# Mutations in a nanobody against a DUF2294 domain-containing protein

The site on this DUF2294 domain-containing protein from Oscillatoriales posed a problem of mixed chemistry. Along a helix and neighboring loops, acidic side chains that are costly to remove from water lay beside hydrophobic valines.

Target sequence: MDMPATKLTRQQLEQIFSQRIQQLYHSRVGHQPDRVSCQLFDNKLAIVLENAISRPVQLLAENDRSNLAQQVRLNVDAALKPELVQIVEDVLGVEALDLLTDTSIETGRTGIIAVLAVAPTDRDTTFVPPVKLETVSADGDR

Starting nanobody: DVQLQESGGGLVQAGGSLRLSCAASGSIEDFHSTGWWRQAPGKEREFVARIYRSGRTRLADSVKGRFTISIDSAENTLALQMNRLKPEDTAVYYCFAYNDDSYWGQGTQVTVSS

Modelled complex:
Amino acid sequence: MDMPATKLTRQQLEQIFSQRIQQLYHSRVGHQPDRVSCQLFDNKLAIVLENAISRPVQLLAENDRSNLAQQVRLNVDAALKPELVQIVEDVLGVEALDLLTDTSIETGRTGIIAVLAVAPTDRDTTFVPPVKLETVSADGDR
Amino acid sequence: DVQLQESGGGLVQAGGSLRLSCAASGSIEDFHSTGWWRQAPGKEREFVARIYRSGRTRLADSVKGRFTISIDSAENTLALQMNRLKPEDTAVYYCFAYNDDSYWGQGTQVTVSS
Repeated sequence: MDMPATKLTRQQLEQIFSQRIQQLYHSRVGHQPDRVSCQLFDNKLAIVLENAISRPVQLLAENDRSNLAQQVRLNVDAALKPELVQIVEDVLGVEALDLLTDTSIETGRTGIIAVLAVAPTDRDTTFVPPVKLETVSADGDR
Repeated sequence: DVQLQESGGGLVQAGGSLRLSCAASGSIEDFHSTGWWRQAPGKEREFVARIYRSGRTRLADSVKGRFTISIDSAENTLALQMNRLKPEDTAVYYCFAYNDDSYWGQGTQVTVSS
């Protein structure tokens, strides 16, 4: 006998990651990405952030300071990495072994690959219980 | 089918300590992660602590420095050591395990009086 578990679709995972990552960027950088896309495959998670470049970095790139813009971008990405790892682990409930990131200043996209200790399915692996609907789900599984 | 059973709950005064245990019907070290969640009366269930198969741990900010999670391989149990307890720690504490499916225990009551 077990408690009911909530399975999350890819769209639900994208919504959760979007909310968490946008909050992280807003609080730490003062700017948030417009959209977060994600896909699970094998033991990996791919995430793409749209419009992830802060205005100061964009101004540097626009004014022929591309080397400095890249240095600022690299340091910001490195500073955010531990918290991005934490978000991945919290949402998926599995350990992240590695987190690889790169950002294109020209397009404003950040790509993230998380390598996971185990291969969750894109619908079956979350440790975040359904907290918003507790009053509706009190009946338990029959 | 994995069954989880919590023990060690009870009534304790603020500032005190309790140790919760969770016994599993299978080998607890075979799970990808195990941990603890809690639910206070009238509130949603919230994360407390997690330990991965690697031994790495994660604790909620509200309990960092006060709670410790561990696995006792000899007893095949997951433990939560709770120190410097506060009245806001009062809740039903649930053991949680994951290894392809999610498994929950039935819960153990912890009550912290002022």

All structures and effects on binding were computed, and none was tested experimentally. Residues are numbered sequentially along each chain, not by an antibody scheme, and CDR1 to CDR3 denote the nanobody's binding loops.

## Tyrosine 52 to lysine

The first candidate altered Tyr52 in CDR2, which lay against the target's Glu89, Val94 and Glu95. With lysine there, predicted affinity decreased, and no reliable pose emerged. A flexible, charged chain probably could not replace the ring's packing, despite the nearby acids.

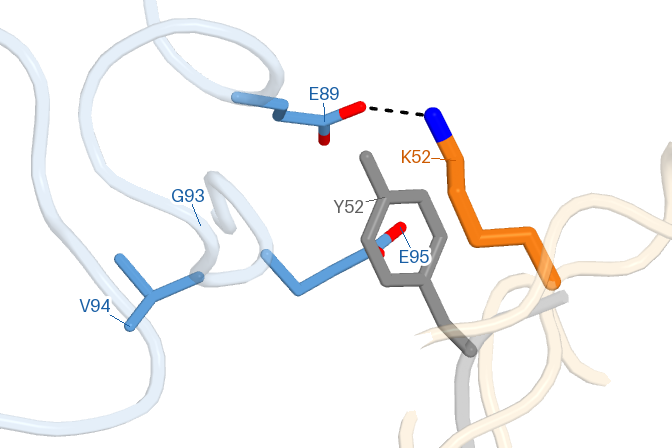
Tyrosine 52 (gray) to lysine (orange), with target Glu89, Gly93, Val94 and Glu95 in blue. In every panel, a dashed line is a polar contact in that particular model; a bond that most other predictions lack is treated as absent in the text.

## Arginine 56 to leucine

Arg56 in CDR2 formed salt bridges with target Glu89 and Glu95, rested against Glu95 and hydrogen-bonded to the Ala96 backbone. The leucine candidate was inferior by the score and could not be placed with confidence, plausibly because leucine offers neither charge nor side-chain hydrogen bonds.

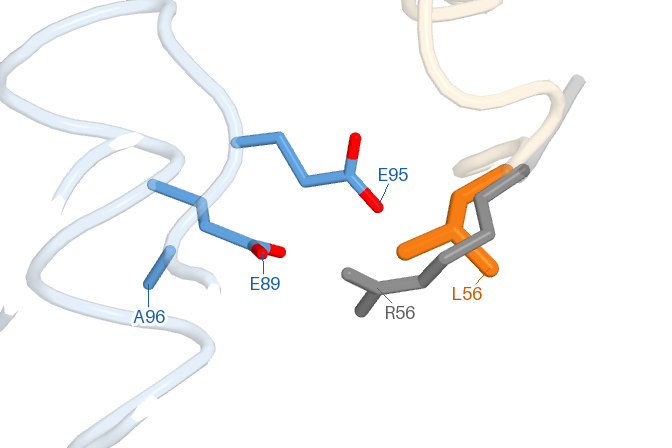
Arginine 56 to leucine, overlaid on the earlier pose beside target Glu89, Glu95 and Ala96.

## Arginine 56 to phenylalanine

Phenylalanine was next substituted for the same arginine, the partner of both target glutamates. Predicted affinity decreased, and the binding geometry was uncertain. A larger nonpolar surface apparently did not compensate for the missing charge.

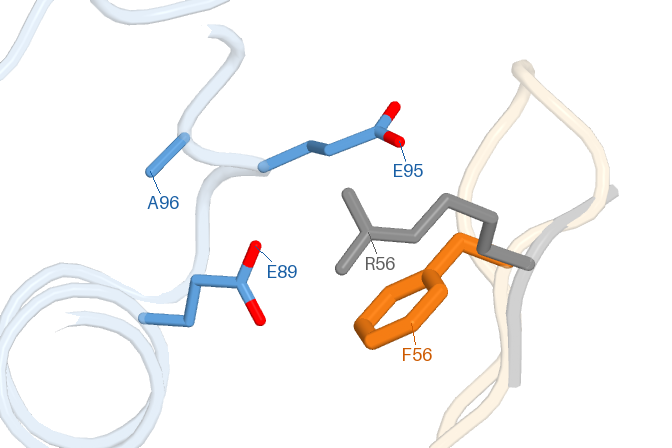
Arginine 56 to phenylalanine, overlaid on the earlier pose near target Glu89, Glu95 and Ala96.

## Arginine 58 to histidine

Arg58 in CDR2 touched and hydrogen-bonded to target Gln86 and formed a salt bridge with Asp90. Histidine was about equivalent by the score and was not retained. In a shifted pose it hydrogen-bonded to both residues, which may have preserved arginine's role. The nanobody's Tyr98 also gained a hydrogen bond to the target's Thr121 backbone, and its Trp104 met target Phe127.

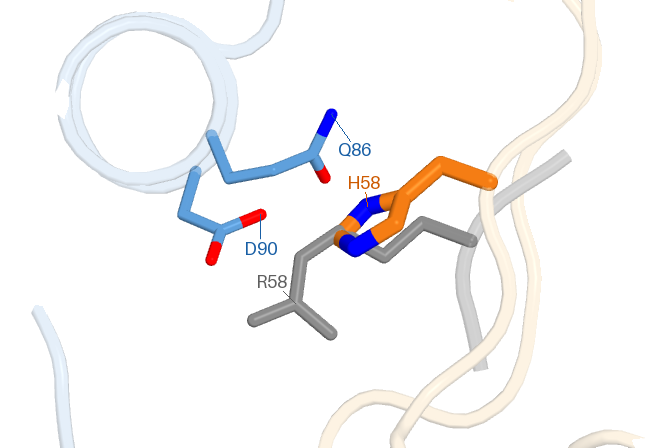
Arginine 58 to histidine, with target Gln86 and Asp90.

## Arginine 58 to lysine

Lysine then replaced the arginine that linked target Gln86 and Asp90. This candidate was inferior by the score and lacked a dependable pose. Charge alone seemed insufficient here: arginine and histidine both have flat groups with multiple nitrogens, which may span two partners better than a single amine.

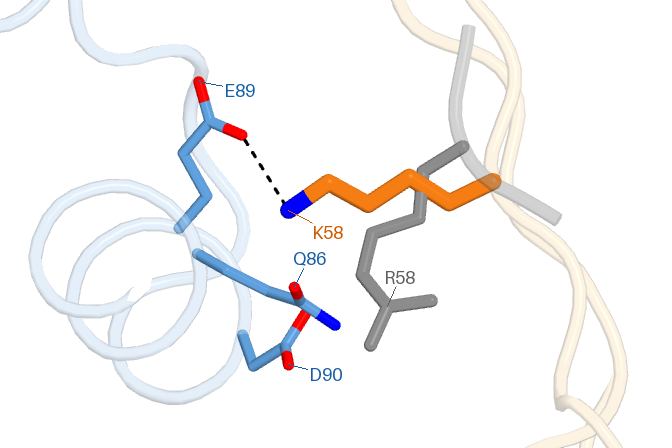
Arginine 58 to lysine, with target Gln86, Glu89 and Asp90.

## Arginine 50 to tyrosine and arginine 56 to methionine

Two CDR2 residues changed together: Arg50, which paired with target Asp90, and Arg56, which paired with target Glu89 and Glu95. Predicted affinity decreased, and no convincing complex was obtained. Removing two positive charges opposite an acidic patch was a likely cause, although their shares could not be separated.

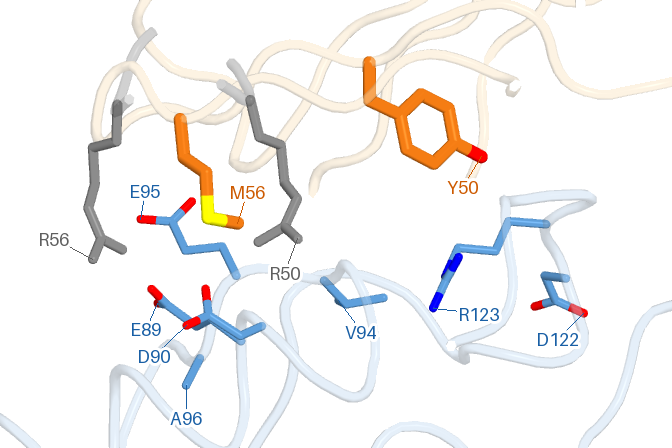
Arginine 50 to tyrosine and arginine 56 to methionine, with target residues including Glu89, Asp90 and Glu95.

## Serine 33 to lysine

Ser33 in CDR1 hydrogen-bonded to the backbone of target Gly93. Introducing lysine decreased predicted affinity and left the pose unresolved. So close an approach to the backbone may require a short side chain.

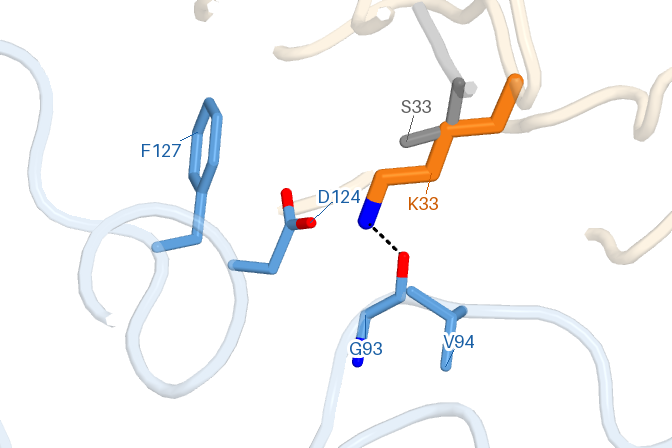
Serine 33 to lysine, with target Gly93, Val94, Asp124 and Phe127.

## Arginine 50 to lysine

The nanobody's Arg50, salt-bridged to target Asp90, was next mutated alone. Predicted affinity was essentially unchanged, and arginine stayed. Lysine preserved the bridge, suggesting that either cation could serve. As the pose moved, nanobody His32 reached target Val94, while nanobody Arg58 lost its hydrogen bond to target Gln86.

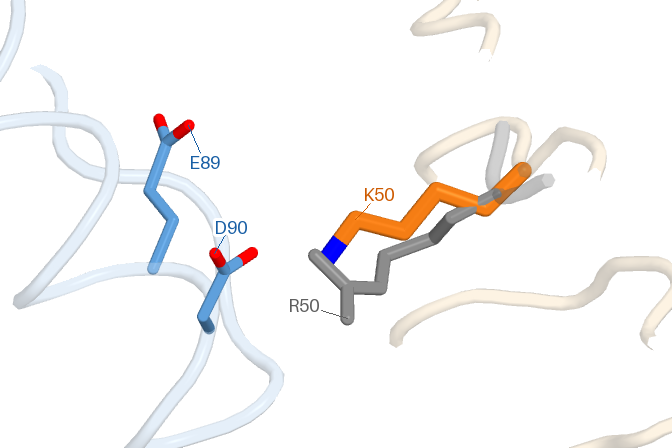
Arginine 50 to lysine, with target Glu89 and Asp90.

## Arginine 58 to lysine and phenylalanine 96 to leucine

This candidate altered both Arg58, the partner of target Gln86 and Asp90, and Phe96 in CDR3, which contacted target Phe127. It was inferior by the score, with no trustworthy pose. Lys58 had been unfavorable alone and could have accounted for the result, leaving leucine's effect unknown.

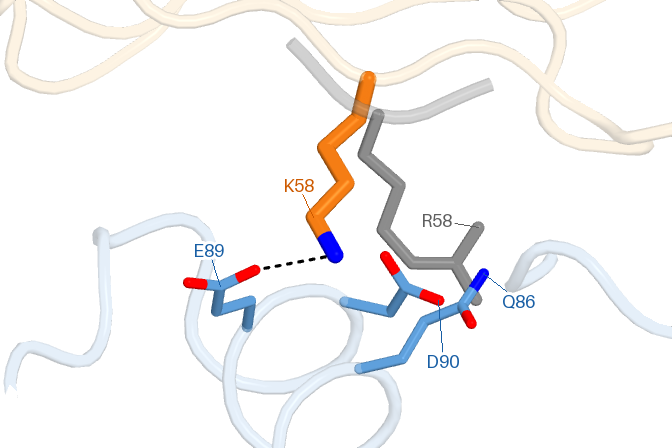
Arginine 58 to lysine in the double mutant, with target Gln86, Glu89 and Asp90.

## Histidine 32 to tyrosine

His32 in CDR1 rested on target Val118. With tyrosine, predicted affinity increased, and this candidate replaced the starting nanobody as the best design so far. Tyr32 kept the valine contact in a shifted pose, although nanobody Trp37 left target Pro129 and nanobody Arg58 lost its hydrogen bond to target Gln86. The larger ring may have covered the valine better, but the contacts alone did not explain the gain.

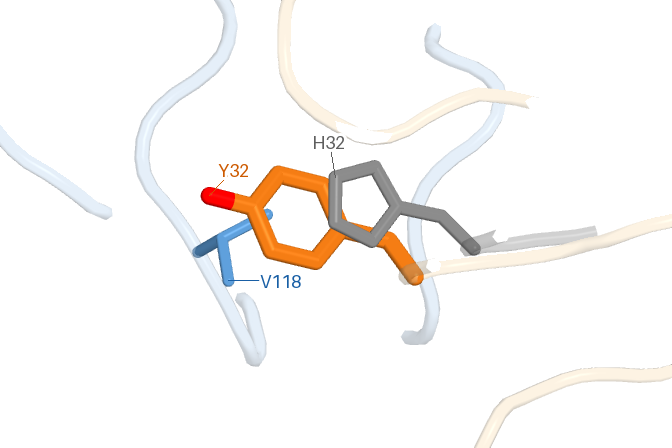
Histidine 32 to tyrosine, with target Val118.

## Arginine 56 to lysine

In the Tyr32 design, Arg56 still bridged target Glu89 and Glu95. Lysine proved comparable by the score and was not adopted. It kept the Glu89 salt bridge and the packing against Glu95, and a change in pose restored the two contacts lost with Tyr32. Given the leucine and phenylalanine results, positive charge appeared to be the main requirement here.

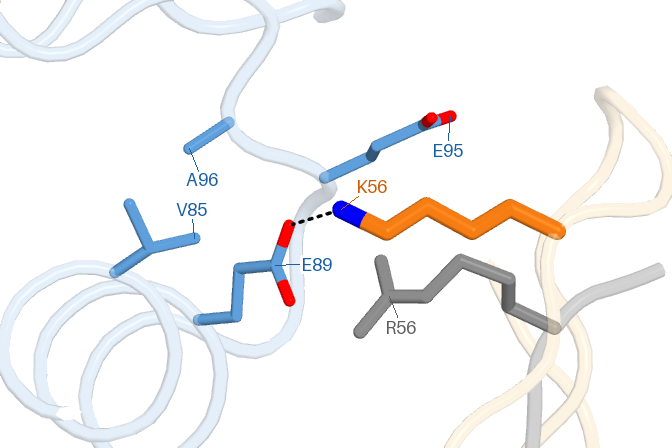
Arginine 56 to lysine, with target Val85, Glu89, Glu95 and Ala96.

## Tyrosine 98 to valine

Tyr98 in CDR3 lay against target Val94 and Phe127. Valine left predicted affinity about the same, so tyrosine remained. The smaller residue only grazed target Gly93 and Thr125, but the repositioned nanobody gained hydrogen bonds from Arg50 and Tyr52 to target Glu89, possibly offsetting the lost packing.

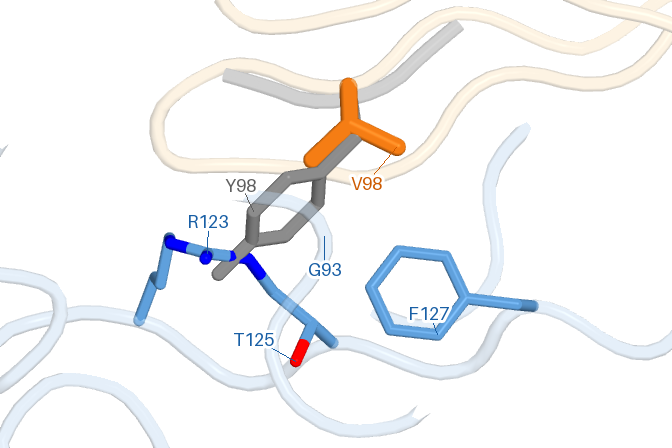
Tyrosine 98 to valine, with the earlier nanobody overlaid on the new pose near target Gly93, Arg123, Thr125 and Phe127.

## Tyrosine 52 to phenylalanine

This mutation removed the hydroxyl from nanobody Tyr52, which covered target Glu89, Val94 and Glu95. The candidate was superior by the score, and Phe52 was carried forward with Tyr32. The ring kept the same neighbors, and nanobody Arg58 regained its hydrogen bond to target Gln86. The ring probably supplied the useful packing, whereas the hydroxyl may have been costly to bury.

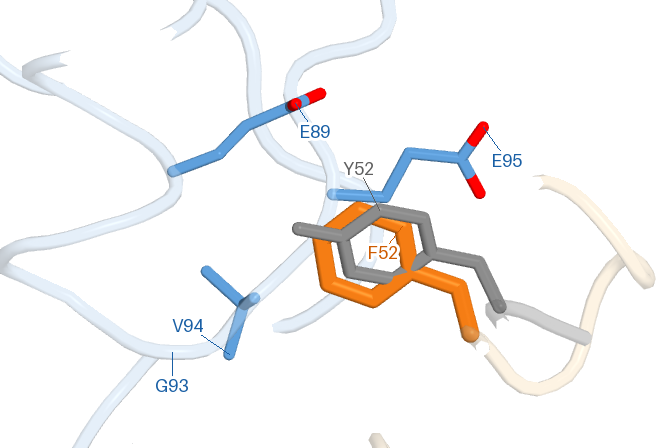
Tyrosine 52 to phenylalanine, with target Glu89, Gly93, Val94 and Glu95.

## Tyrosine 98 to valine alongside Phe52

In the best design so far, nanobody Tyr98 now contacted target Gly93. Valine made no appreciable difference to predicted affinity and was again set aside. The pose adjusted so that nanobody Val98, Phe96 and Trp104 all met target Phe127, suggesting that this region could pack in several ways.

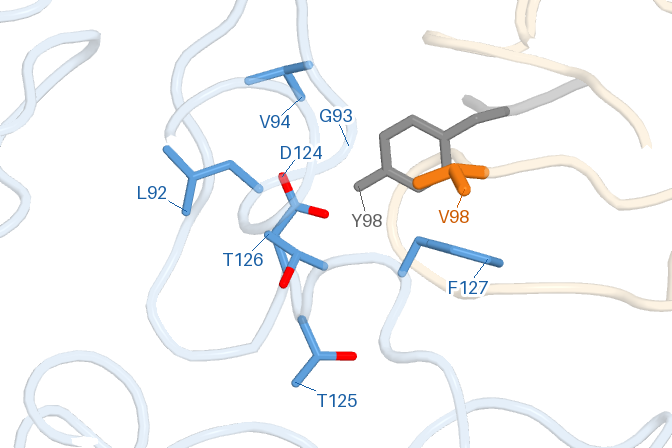
Tyrosine 98 to valine, with target residues including Gly93, Val94 and Phe127.

## Phenylalanine 96 to glutamine

Phe96 in CDR3 had no consistent target contact at this stage. Predicted affinity decreased with glutamine, which only brushed target Thr126 in an altered pose. The contacts offered no clear explanation, though the ring may have supported the nanobody's own loop.

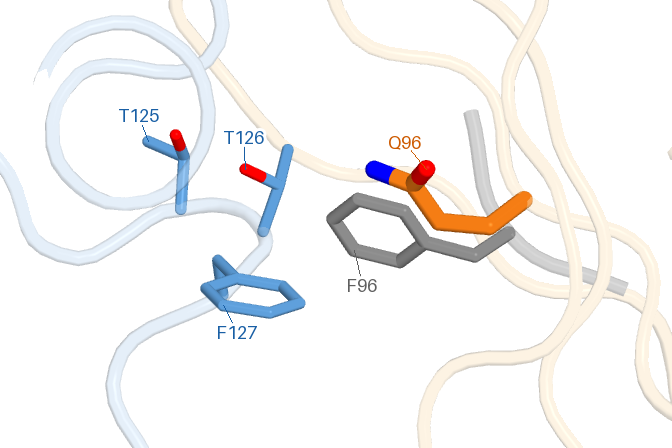
Phenylalanine 96 to glutamine, with target Thr125, Thr126 and Phe127.

## Arginine 58 to leucine

Nanobody Arg58 lay against target Gln86 and Asp90, with a hydrogen bond to the first and a salt bridge to the second. Leucine decreased predicted affinity sharply. It retained only the packing against Gln86, and in the shifted pose nanobody Arg56 no longer rested on target Glu95. Since histidine had been tolerated, the loss of polar bonding was the likely cause.

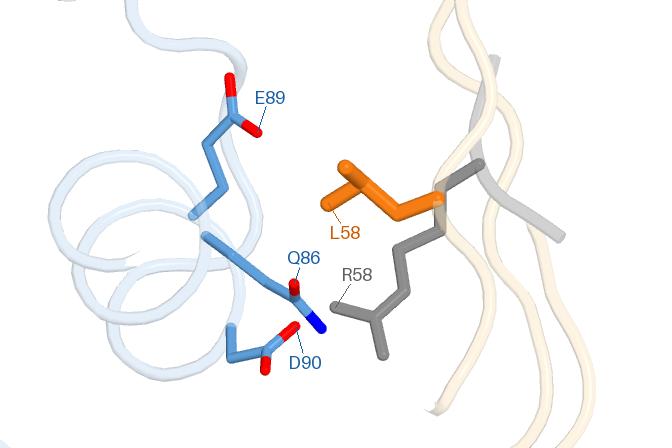
Arginine 58 to leucine, with target Gln86, Glu89 and Asp90.

## Arginine 50 to glutamine and phenylalanine 52 to isoleucine

In CDR2, Arg50 now bridged target Glu89 and Asp90, while Phe52 covered target Glu89, Val94 and Glu95. The candidate replacing both was far inferior by the score and could not be positioned reliably. The loss of the charge, the flat ring or both could have been responsible.

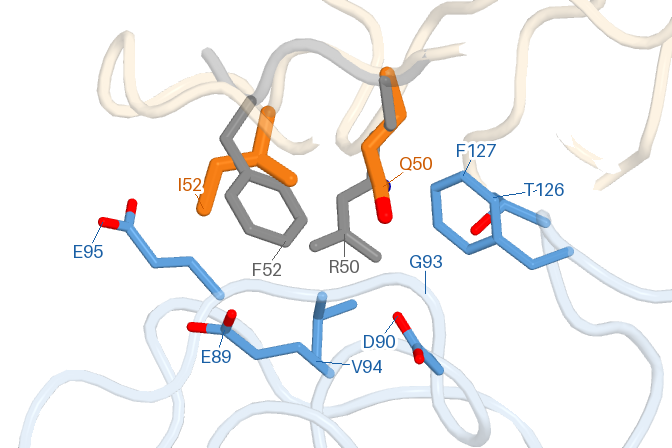
Arginine 50 to glutamine and phenylalanine 52 to isoleucine, overlaid on the earlier pose near target Glu89, Asp90, Val94 and Glu95.

## Arginine 56 to lysine and tyrosine 98 to phenylalanine

Nanobody Arg56, paired with target Glu89 and Glu95, was mutated together with Tyr98, which touched target Gly93. Predicted affinity increased, and both mutations were kept. In a shifted pose, Lys56 bridged to target Glu89 and lay against Glu95, while Phe98 contacted target Pro4 and Gly93. A less polar ring may have suited the proline. Lys56 had been neutral in an earlier design, but Phe98 was never tried alone, so the gain belonged to the pair.

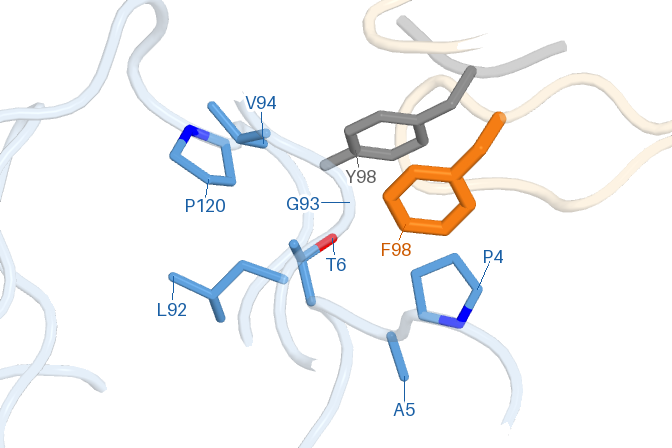
Tyrosine 98 to phenylalanine, with target residues including Pro4, Gly93 and Val94.

## Tyr32, Phe52, Lys56 and Phe98 together

The best design overall combined histidine 32 to tyrosine, tyrosine 52 to phenylalanine, arginine 56 to lysine and tyrosine 98 to phenylalanine. It was far superior to the starting nanobody by the score, and its interface was predicted with moderate confidence.

Final nanobody: DVQLQESGGGLVQAGGSLRLSCAASGSIEDFYSTGWWRQAPGKEREFVARIFRSGKTRLADSVKGRFTISIDSAENTLALQMNRLKPEDTAVYYCFAFNDDSYWGQGTQVTVSS

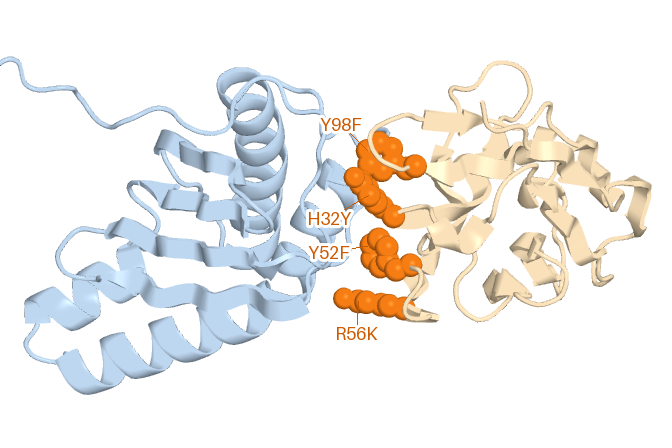
The final complex, with the target in pale blue, the nanobody in pale orange and the mutated side chains as orange spheres.

The predictions favored a CDR2 that met the target's Glu89, Asp90 and Glu95 with positive charges around an aromatic ring. Nanobody positions 50 and 56 accepted arginine or lysine, position 52 did best with phenylalanine, and position 58 suited arginine or histidine, both able to bond with target Gln86 and Asp90. In CDR1, they favored Tyr32 against target Val94 and Val118, and the small Ser33 at the target backbone.

CDR3 gave less certain guidance, because its modeled partners changed, with target Pro4 taking the place of Phe127. Phenylalanine occupied nanobody positions 96 and 98 in the best design, although 98 also tolerated valine. The predictions argued against nonpolar residues at nanobody positions 56 and 58, glutamine at 96, and removing the charge at 50 together with the ring at 52. They also disfavored lysine at 33, 52 and 58, so even on this acidic site, positive charge was favored only where the side chain's shape appeared to fit.